# Editing an antibody Fv against an ArsR/SmtB family transcription factor

The target, an ArsR/SmtB family transcription factor from unclassified Paraflavitalea (possibly one domain of it): MRRDVYQAIADPTRRQIIALLSQQTLSLNGVAEHFSVSRPAISRHIKILRQCGLIRIRQQGRERYCEASLYPLQQVVDWAGQYNSNSADQVTPPSGFSPDLPLLLLLPES

The starting Fv: VH: EVQLVESGGGLVKPGGSLKLSCAASGFPLRLQGTSWVRQSPEKRLEWVAEVFAITGNTYYPDTLTGRFTISRDNAKNTLYLEMTSLRSEDTAMYYCASYLPLTDYWGQGTLVTVSA VL: DIVMTQSPSSLAVSVGEKVTMSCRSSQSLYYSSDDDNELAWFQQKPGQSPKMLIYWGSKRYSGVPDRFTGSGSGTDFTLTISSVQAEDLAVYYCKQDGDNQTFGGGTKLEIK

Folding the sequences together gives this model.
Amino acid sequence: MRRDVYQAIADPTRRQIIALLSQQTLSLNGVAEHFSVSRPAISRHIKILRQCGLIRIRQQGRERYCEASLYPLQQVVDWAGQYNSNSADQVTPPSGFSPDLPLLLLLPES
Amino acid sequence: EVQLVESGGGLVKPGGSLKLSCAASGFPLRLQGTSWVRQSPEKRLEWVAEVFAITGNTYYPDTLTGRFTISRDNAKNTLYLEMTSLRSEDTAMYYCASYLPLTDYWGQGTLVTVSA
Amino acid sequence: DIVMTQSPSSLAVSVGEKVTMSCRSSQSLYYSSDDDNELAWFQQKPGQSPKMLIYWGSKRYSGVPDRFTGSGSGTDFTLTISSVQAEDLAVYYCKQDGDNQTFGGGTKLEIK
Repeated sequence: MRRDVYQAIADPTRRQIIALLSQQTLSLNGVAEHFSVSRPAISRHIKILRQCGLIRIRQQGRERYCEASLYPLQQVVDWAGQYNSNSADQVTPPSGFSPDLPLLLLLPES
Repeated sequence: EVQLVESGGGLVKPGGSLKLSCAASGFPLRLQGTSWVRQSPEKRLEWVAEVFAITGNTYYPDTLTGRFTISRDNAKNTLYLEMTSLRSEDTAMYYCASYLPLTDYWGQGTLVTVSA
Repeated sequence: DIVMTQSPSSLAVSVGEKVTMSCRSSQSLYYSSDDDNELAWFQQKPGQSPKMLIYWGSKRYSGVPDRFTGSGSGTDFTLTISSVQAEDLAVYYCKQDGDNQTFGGGTKLEIK
């Protein structure tokens, strides 16, 4: 199942990967060199970020390169921004979002 | 609302040059990769160029390397395609498009006709 | 470049019928590092720009009706429309972006 953007950015390592890839395009090995966690853990983080659209992977020669593709963060910006508006703008949250829904999205289906 | 609006198409003679523009609104071009895709009169689609989102790296198919240059002005939120040494087979509708997984945006196209 | 071959080039069906169209690549589009296929399907209605229907071989783009199904892996991919509607009149293109990007030649669907 595709992970949502909120779940993807909840992890501090994944936020650091996004920050790194916002400065340069790197192979999976290139990303892993910046972190002390295991190579399989970095690979799993990359997959989570890709599945929510925050990273694109592209073949160049023999290597697969990661690039930050951060437009999906717009939904997070919009969600948080509704709470910075005056009270008239905050009558209803954006479609499909509320402060309580992130907890429900993390629960397994019974 | 996201909009991509191409402009700069027209009639040009073989060997000529043309610069296309794509003005984007509701969608910062720096956040997601954007491409030029052309469609021939025979309705074949061909990817022509891409600029990556944040890094701004550019990519081209081998067949077009050296004749076409994609560029992006983040302050104007505008994508460009500079075409040189135009040939009759470059006649096509040129679309500005951002069609990465999970987000798919296309303009309406601008027509380029290369003929004597 | 990876060559994409679509078949048939055109077909005509009645509303409510099932349609299947094929896309074949000259090289595998499955990348184990990504654990997905780098294949998308696009629909282009008359007078309109293309729009994405399917990405990663089988995932429906947001808002695409359930009657559209992408399947296959590696080199052989299929787009199925389980019950064709009048508004499905279009040309359907597959596209790979495993190495550069290339489109198939399209399958034109007509409604009788």

In the starting model, VH surrounded the target's helical Y71 and reached the strand residues R56, R58 and E67. Acidic side chains in VL faced K47, R50 and R64.

Binder residues are prefixed VH or VL and numbered sequentially along each chain, while unprefixed residues belong to the target. Each variant was compared with the parent, the best design up to that point. All structures and effects came from computation, and none was measured experimentally.

## 1. VH L102W

VH L102, in CDR-H3, rested against C52. Predicted engagement of the target by the tryptophan variant was essentially unchanged. The larger ring lay against R2 instead, and VH Q32 gained a hydrogen bond to S69, but CDR-H3 lost contact with R56 and Y71. Gains and losses may have cancelled.

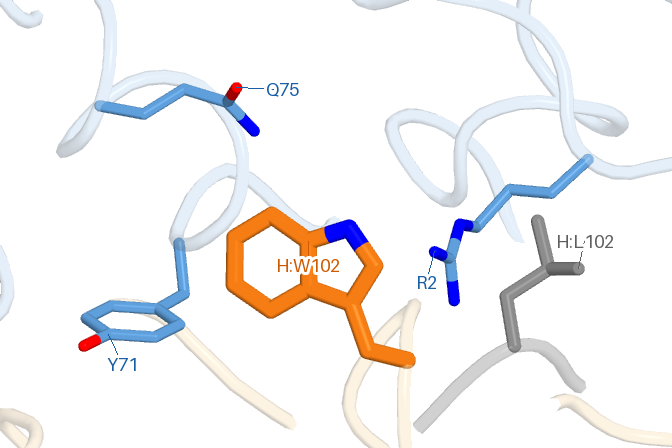
VH L102W near R2, Y71 and Q75, with the old binder laid onto the new pose, the old side chain gray, the new one orange and target residues blue. In every panel, a dashed line is a polar contact in that particular model; only those that persist from model to model count as bonds in the text.

## 2. VH T55L/Y59E

In CDR-H2, VH T55 touched Q24 and VH Y59 lay against R58. Carrying these edits, the binder was predicted to attach far less firmly. It could not be placed reliably on the target, so no contacts explain the loss, and neither edit can be singled out.

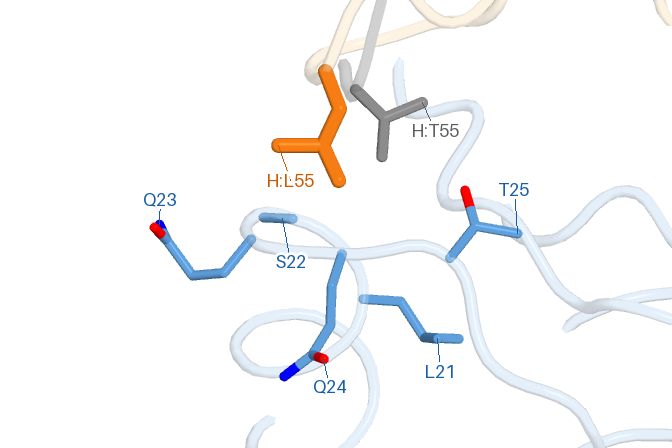
VH T55L near target residues L21 to T25, with the variant laid onto the parent's pose.

## 3. VH L100V

VH L100, in CDR-H3, leaned on R56. Computed affinity following the change to valine turned out higher, and this variant became the parent. Valine kept the same contact, so the gain has no clear explanation, though a shorter, β-branched side chain may have fitted the loop better.

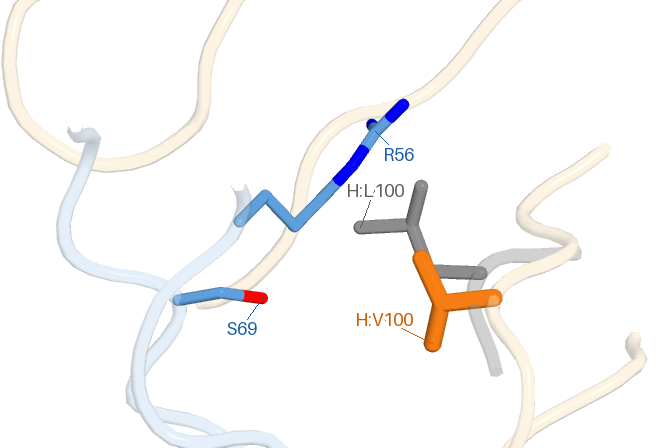
VH L100V beside R56 and S69.

## 4. VH T55V and VL S33E

VH T55 contacted Q24, while VL S33, in CDR-L1, only grazed L28 and R64. Given both edits, the binder was expected to bind better, and they were carried forward.

Valine, which replaces threonine's hydroxyl with a methyl, touched Q23 as well as Q24. VL E33 remained peripheral, although its charge may have suited the basic surface nearby. VH F52 shifted from R58 to R56 and S69, and VH E50 lost its salt bridge to R58. Either edit could have driven the gain.

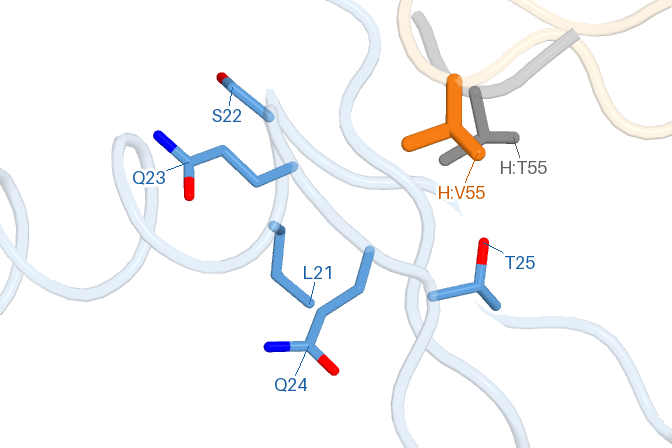
VH T55V alongside target residues L21 to T25.

## 5. VH R30Y

VH R30, in CDR-H1, had no lasting contact with the target. With tyrosine there, the modelled binder appeared to bind less tightly. Tyrosine found no partner either. Any effect was probably indirect: contacts with A68, E67 and R58 were lost elsewhere, although VH E50 regained R58 and VH Y105 hydrogen-bonded to Y71.

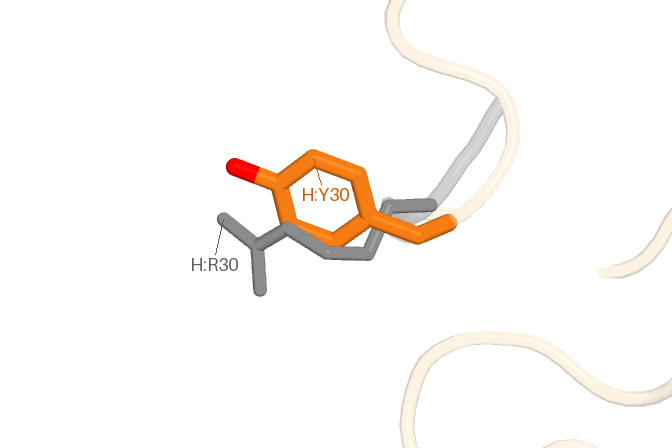
VH R30Y, with no target residue close enough to be drawn.

## 6. VH N57Y/L102R

VH N57, in CDR-H2, hydrogen-bonded to T25 and E67, and VH L102 sat among R2, C52 and P72 in this parent. Predicted engagement of the target by the variant waned sharply.

Tyrosine lay against T25 without either hydrogen bond. Arginine bonded to the Q51 backbone but brought its positive charge close to R2. Lost polar contacts and charge repulsion were both plausible causes.

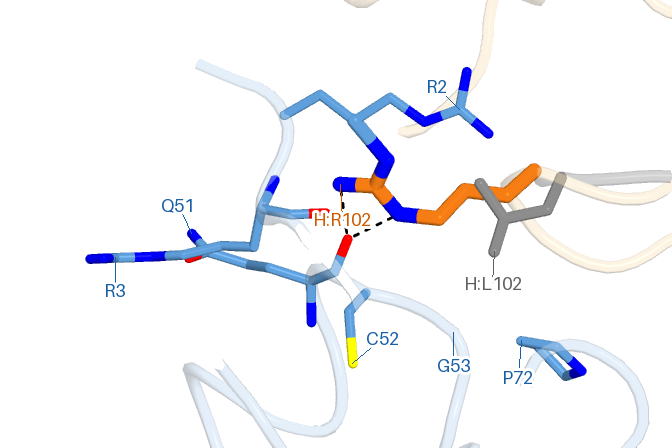
VH L102R among R2, R3, Q51, C52, G53 and P72.

## 7. VH A53G and VL E38D

VH A53, in CDR-H2, brushed A68 and S69, while VL E38 formed salt bridges with R50 and R64. Carrying both edits, the binder was predicted to attach more firmly, and it became the parent.

The shorter aspartate still paired with both arginines, and VL D99 gained a salt bridge to R58. Glycine stayed near A68, while VH I54 lost contact with S22, A68 and L70. A more flexible loop or a better-placed carboxylate may have helped, but the edits were not tested separately.

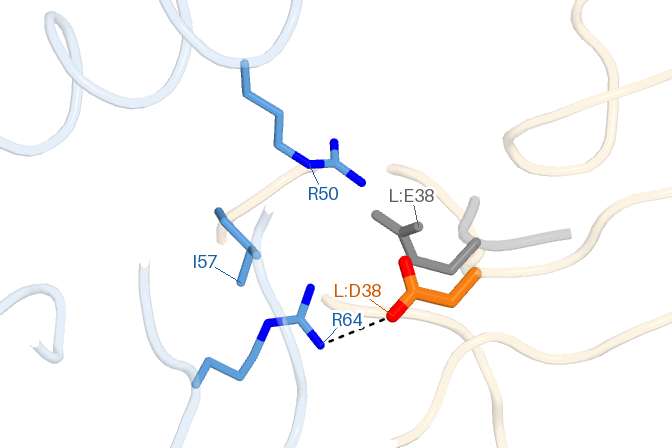
VL E38D with R50, I57 and R64.

## 8. VL Y31Q/D34Q

In CDR-L1, VL Y31 lay against Q59 and R64, while VL D34 touched R50 and formed a salt bridge with R64. Computed affinity following these edits was about the same. VL Q31 hydrogen-bonded to R64, and VL Q34 bonded to R50 and touched I57. Neutral amides apparently compensated for the lost ring and charge.

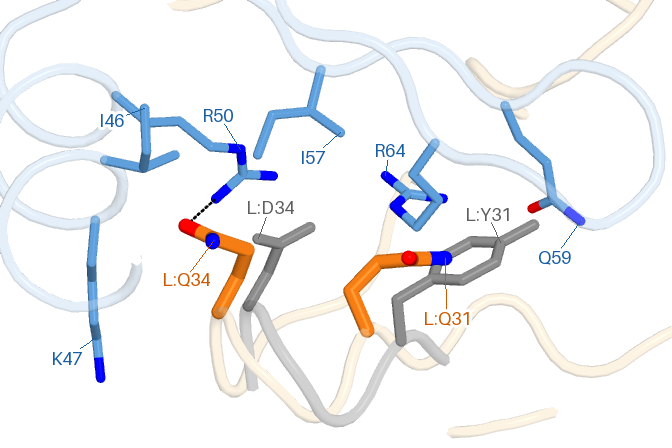
VL Y31Q/D34Q near K47, R50, I57, Q59 and R64.

## 9. VH Y59F and VL D99E

VH Y59 rested on R58 and E67 and hydrogen-bonded to the latter. VL D99, in CDR-L3, paired with R58 and touched Q59. Given these edits, the binder was expected to bind worse.

Phenylalanine, lacking the hydroxyl, kept only R58, and the longer glutamate held no persistent contact. Both substitutions were conservative, yet each removed a polar interaction, suggesting that precise geometry mattered along this strand surface.

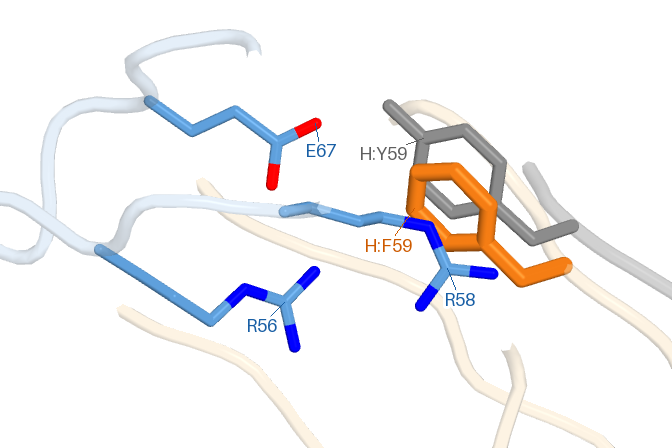
VH Y59F beside R56, R58 and E67.

## 10. VH T103F/Y105I

Both CDR-H3 residues touched Y71. With the pair replaced, the modelled binder appeared to bind about as tightly. Phenylalanine kept the Y71 contact, isoleucine lost it, and VH Q32 gained a hydrogen bond to S69. The new ring may have made up for the one removed.

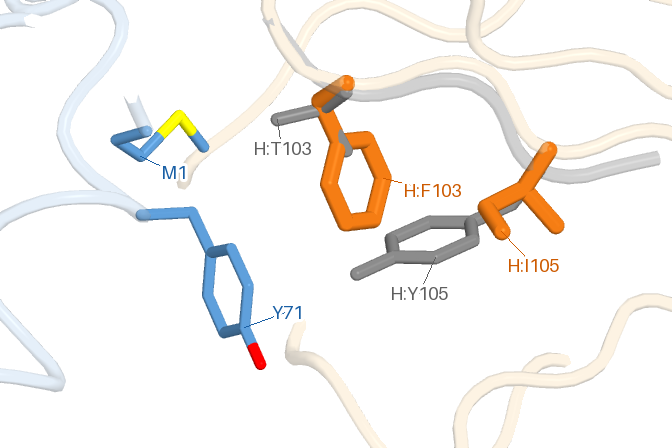
VH T103F/Y105I near M1 and Y71.

## 11. VH R30Y and VL D34Y

VH R30 now skimmed L104 and E109, and VL D34 contacted R50 and R64. Predicted engagement by this variant stayed about level.

VH Y30 again found no partner, while VL Y34 lay against R50 and I57. Both VL positions 34 and 38 lost their salt bridges to R64, but VL E33 formed one, perhaps compensating. Why the earlier penalty of VH R30Y did not show here was unclear.

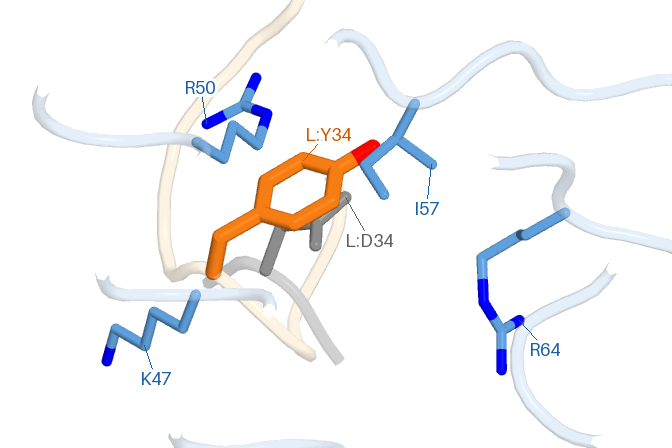
VL D34Y near K47, R50, I57 and R64.

## 12. VH R30T/F52H

VH R30 lay at the margin by L104 and E109, whereas VH F52, in CDR-H2, nestled against R56, E67 and S69. Carrying these edits, the binder was predicted to attach less firmly.

Threonine made no lasting contact. Histidine hydrogen-bonded to the A68 backbone but lost S69, and VH P28 left Y71. The smaller, more polar ring may have fitted less well, though its effect was not isolated.

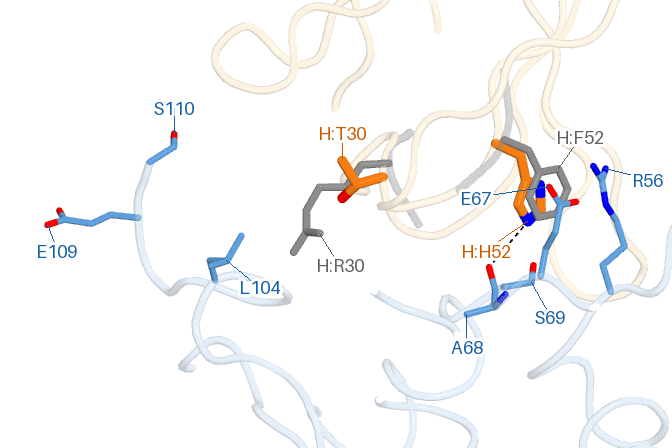
VH R30T/F52H with R56, E67, A68, S69, L104 and E109.

## 13. VH L31F/F52Y

VH L31, in CDR-H1, lay against L70 and Y71, with a backbone hydrogen bond to L70. VH F52 touched R56, E67 and S69. Computed affinity following these edits turned out much lower.

VH F31 kept its predecessor's contacts, and new hydrogen bonds appeared nearby. However, VH Y52 lost S69, and VH P28 again left Y71. Crowding by larger side chains was possible, but the contacts did not explain so large a drop.

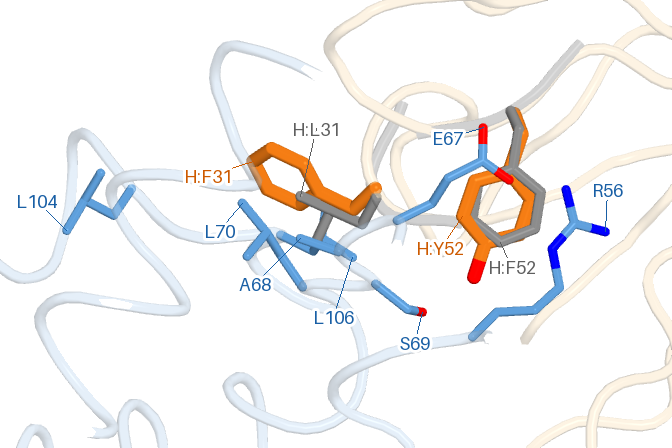
VH L31F/F52Y near R56, E67, A68, S69 and L70.

## 14. VL Y31F/D34E

VL Y31 contacted Q59 and R64, and VL D34 contacted R50 and R64. Given these edits, the binder was expected to bind much as before. Phenylalanine kept the same partners, suggesting that the hydroxyl was dispensable. Glutamate preserved the R64 salt bridge and also reached I57, while VH T103 lost Y71.

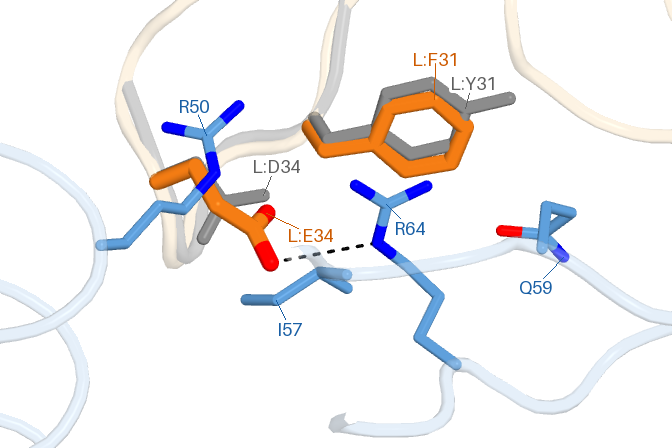
VL Y31F/D34E with R50, I57, Q59 and R64.

## 15. VH R30Q and VL D34L

VH R30 lightly touched L104 and E109, and VL D34 lay by R50 while pairing with R64. With both replaced, the modelled binder appeared to bind about as tightly.

Glutamine found no partner, while leucine settled against K47, R50 and I57. Nonpolar contact with isoleucine and the long stems of the basic side chains may have offset the lost salt bridges, from VL D34 to R64 and VL D99 to R58.

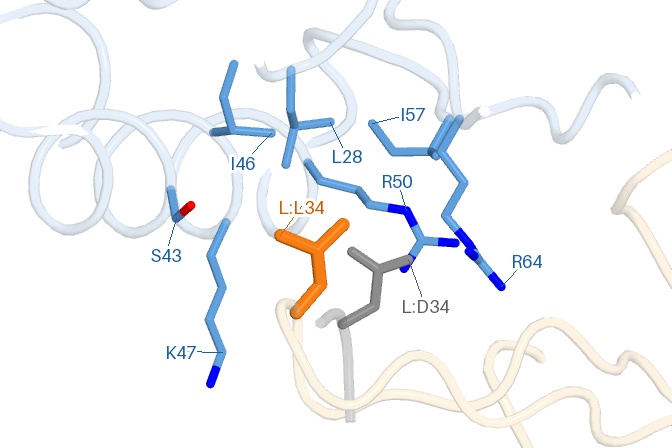
VL D34L near K47, R50, I57 and R64.

## 16. VH Q32F and VL D38Q

VH Q32, in CDR-H1, rested on Y71, and VL D38 paired with R50 and R64. Predicted engagement of the target by this variant weakened.

Phenylalanine still touched Y71, but VH F27 and VH P28 no longer did, and VH L31 lost its backbone bond to L70. The neutral glutamine formed no salt bridges, although VL E33 took up R64. Either the disturbed loop or the missing charge could have been responsible.

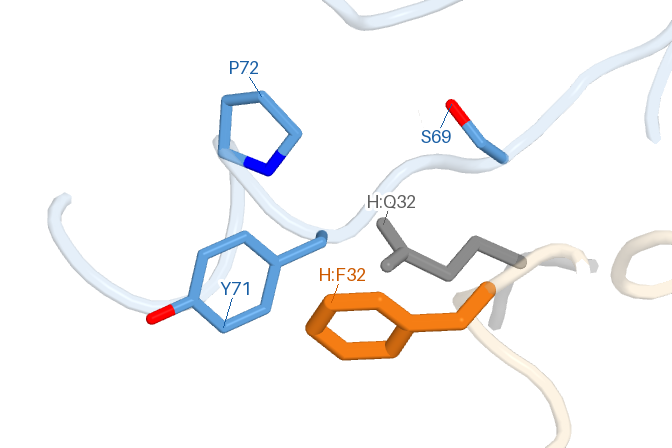
VH Q32F beside S69, Y71 and P72.

## The final design

The best design was variant 7, carrying VH A53G/T55V/L100V and VL S33E/E38D: VH: EVQLVESGGGLVKPGGSLKLSCAASGFPLRLQGTSWVRQSPEKRLEWVAEVFGIVGNTYYPDTLTGRFTISRDNAKNTLYLEMTSLRSEDTAMYYCASYVPLTDYWGQGTLVTVSA VL: DIVMTQSPSSLAVSVGEKVTMSCRSSQSLYYSEDDDNDLAWFQQKPGQSPKMLIYWGSKRYSGVPDRFTGSGSGTDFTLTISSVQAEDLAVYYCKQDGDNQTFGGGTKLEIK

It was predicted to bind far better than the starting Fv, with a confidently modelled interface in which VL E33 paired with R39.

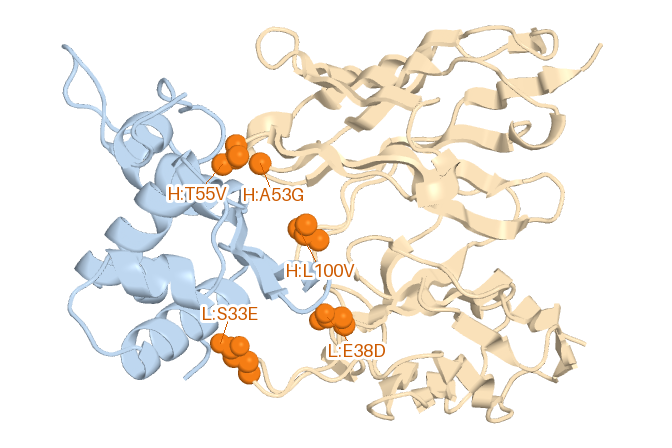
The final complex, with the target pale blue, the binder pale orange and side chains that differ from the start as orange spheres.

## What this target wants

The predictions favored an acidic partner for the target's basic surface: VL D36 and VL D38 around R50, the latter also reaching R64, VL D99 at R58 and VH E50 at R56. VL 34 tolerated acidic, amide, aliphatic and aromatic side chains in paired edits, and VL 31 accepted glutamine or phenylalanine.

Around L70 and Y71, the models favored keeping VH F27, VH P28, VH L31 and VH Q32. In CDR-H2, they favored phenylalanine at VH 52 and hydrogen-bonding side chains at VH N57 and VH Y59. Every improved variant included a modest change, such as valine at VH 55 or VH 100, though only the latter was tested alone.

Variants predicted to bind worse suggested avoiding larger rings at VH 31, VH 32 and VH 52, positive charge near R2, a longer acid at VL 99 and a neutral residue at VL 38. Each of these cautions rests on paired edits and remains an inference.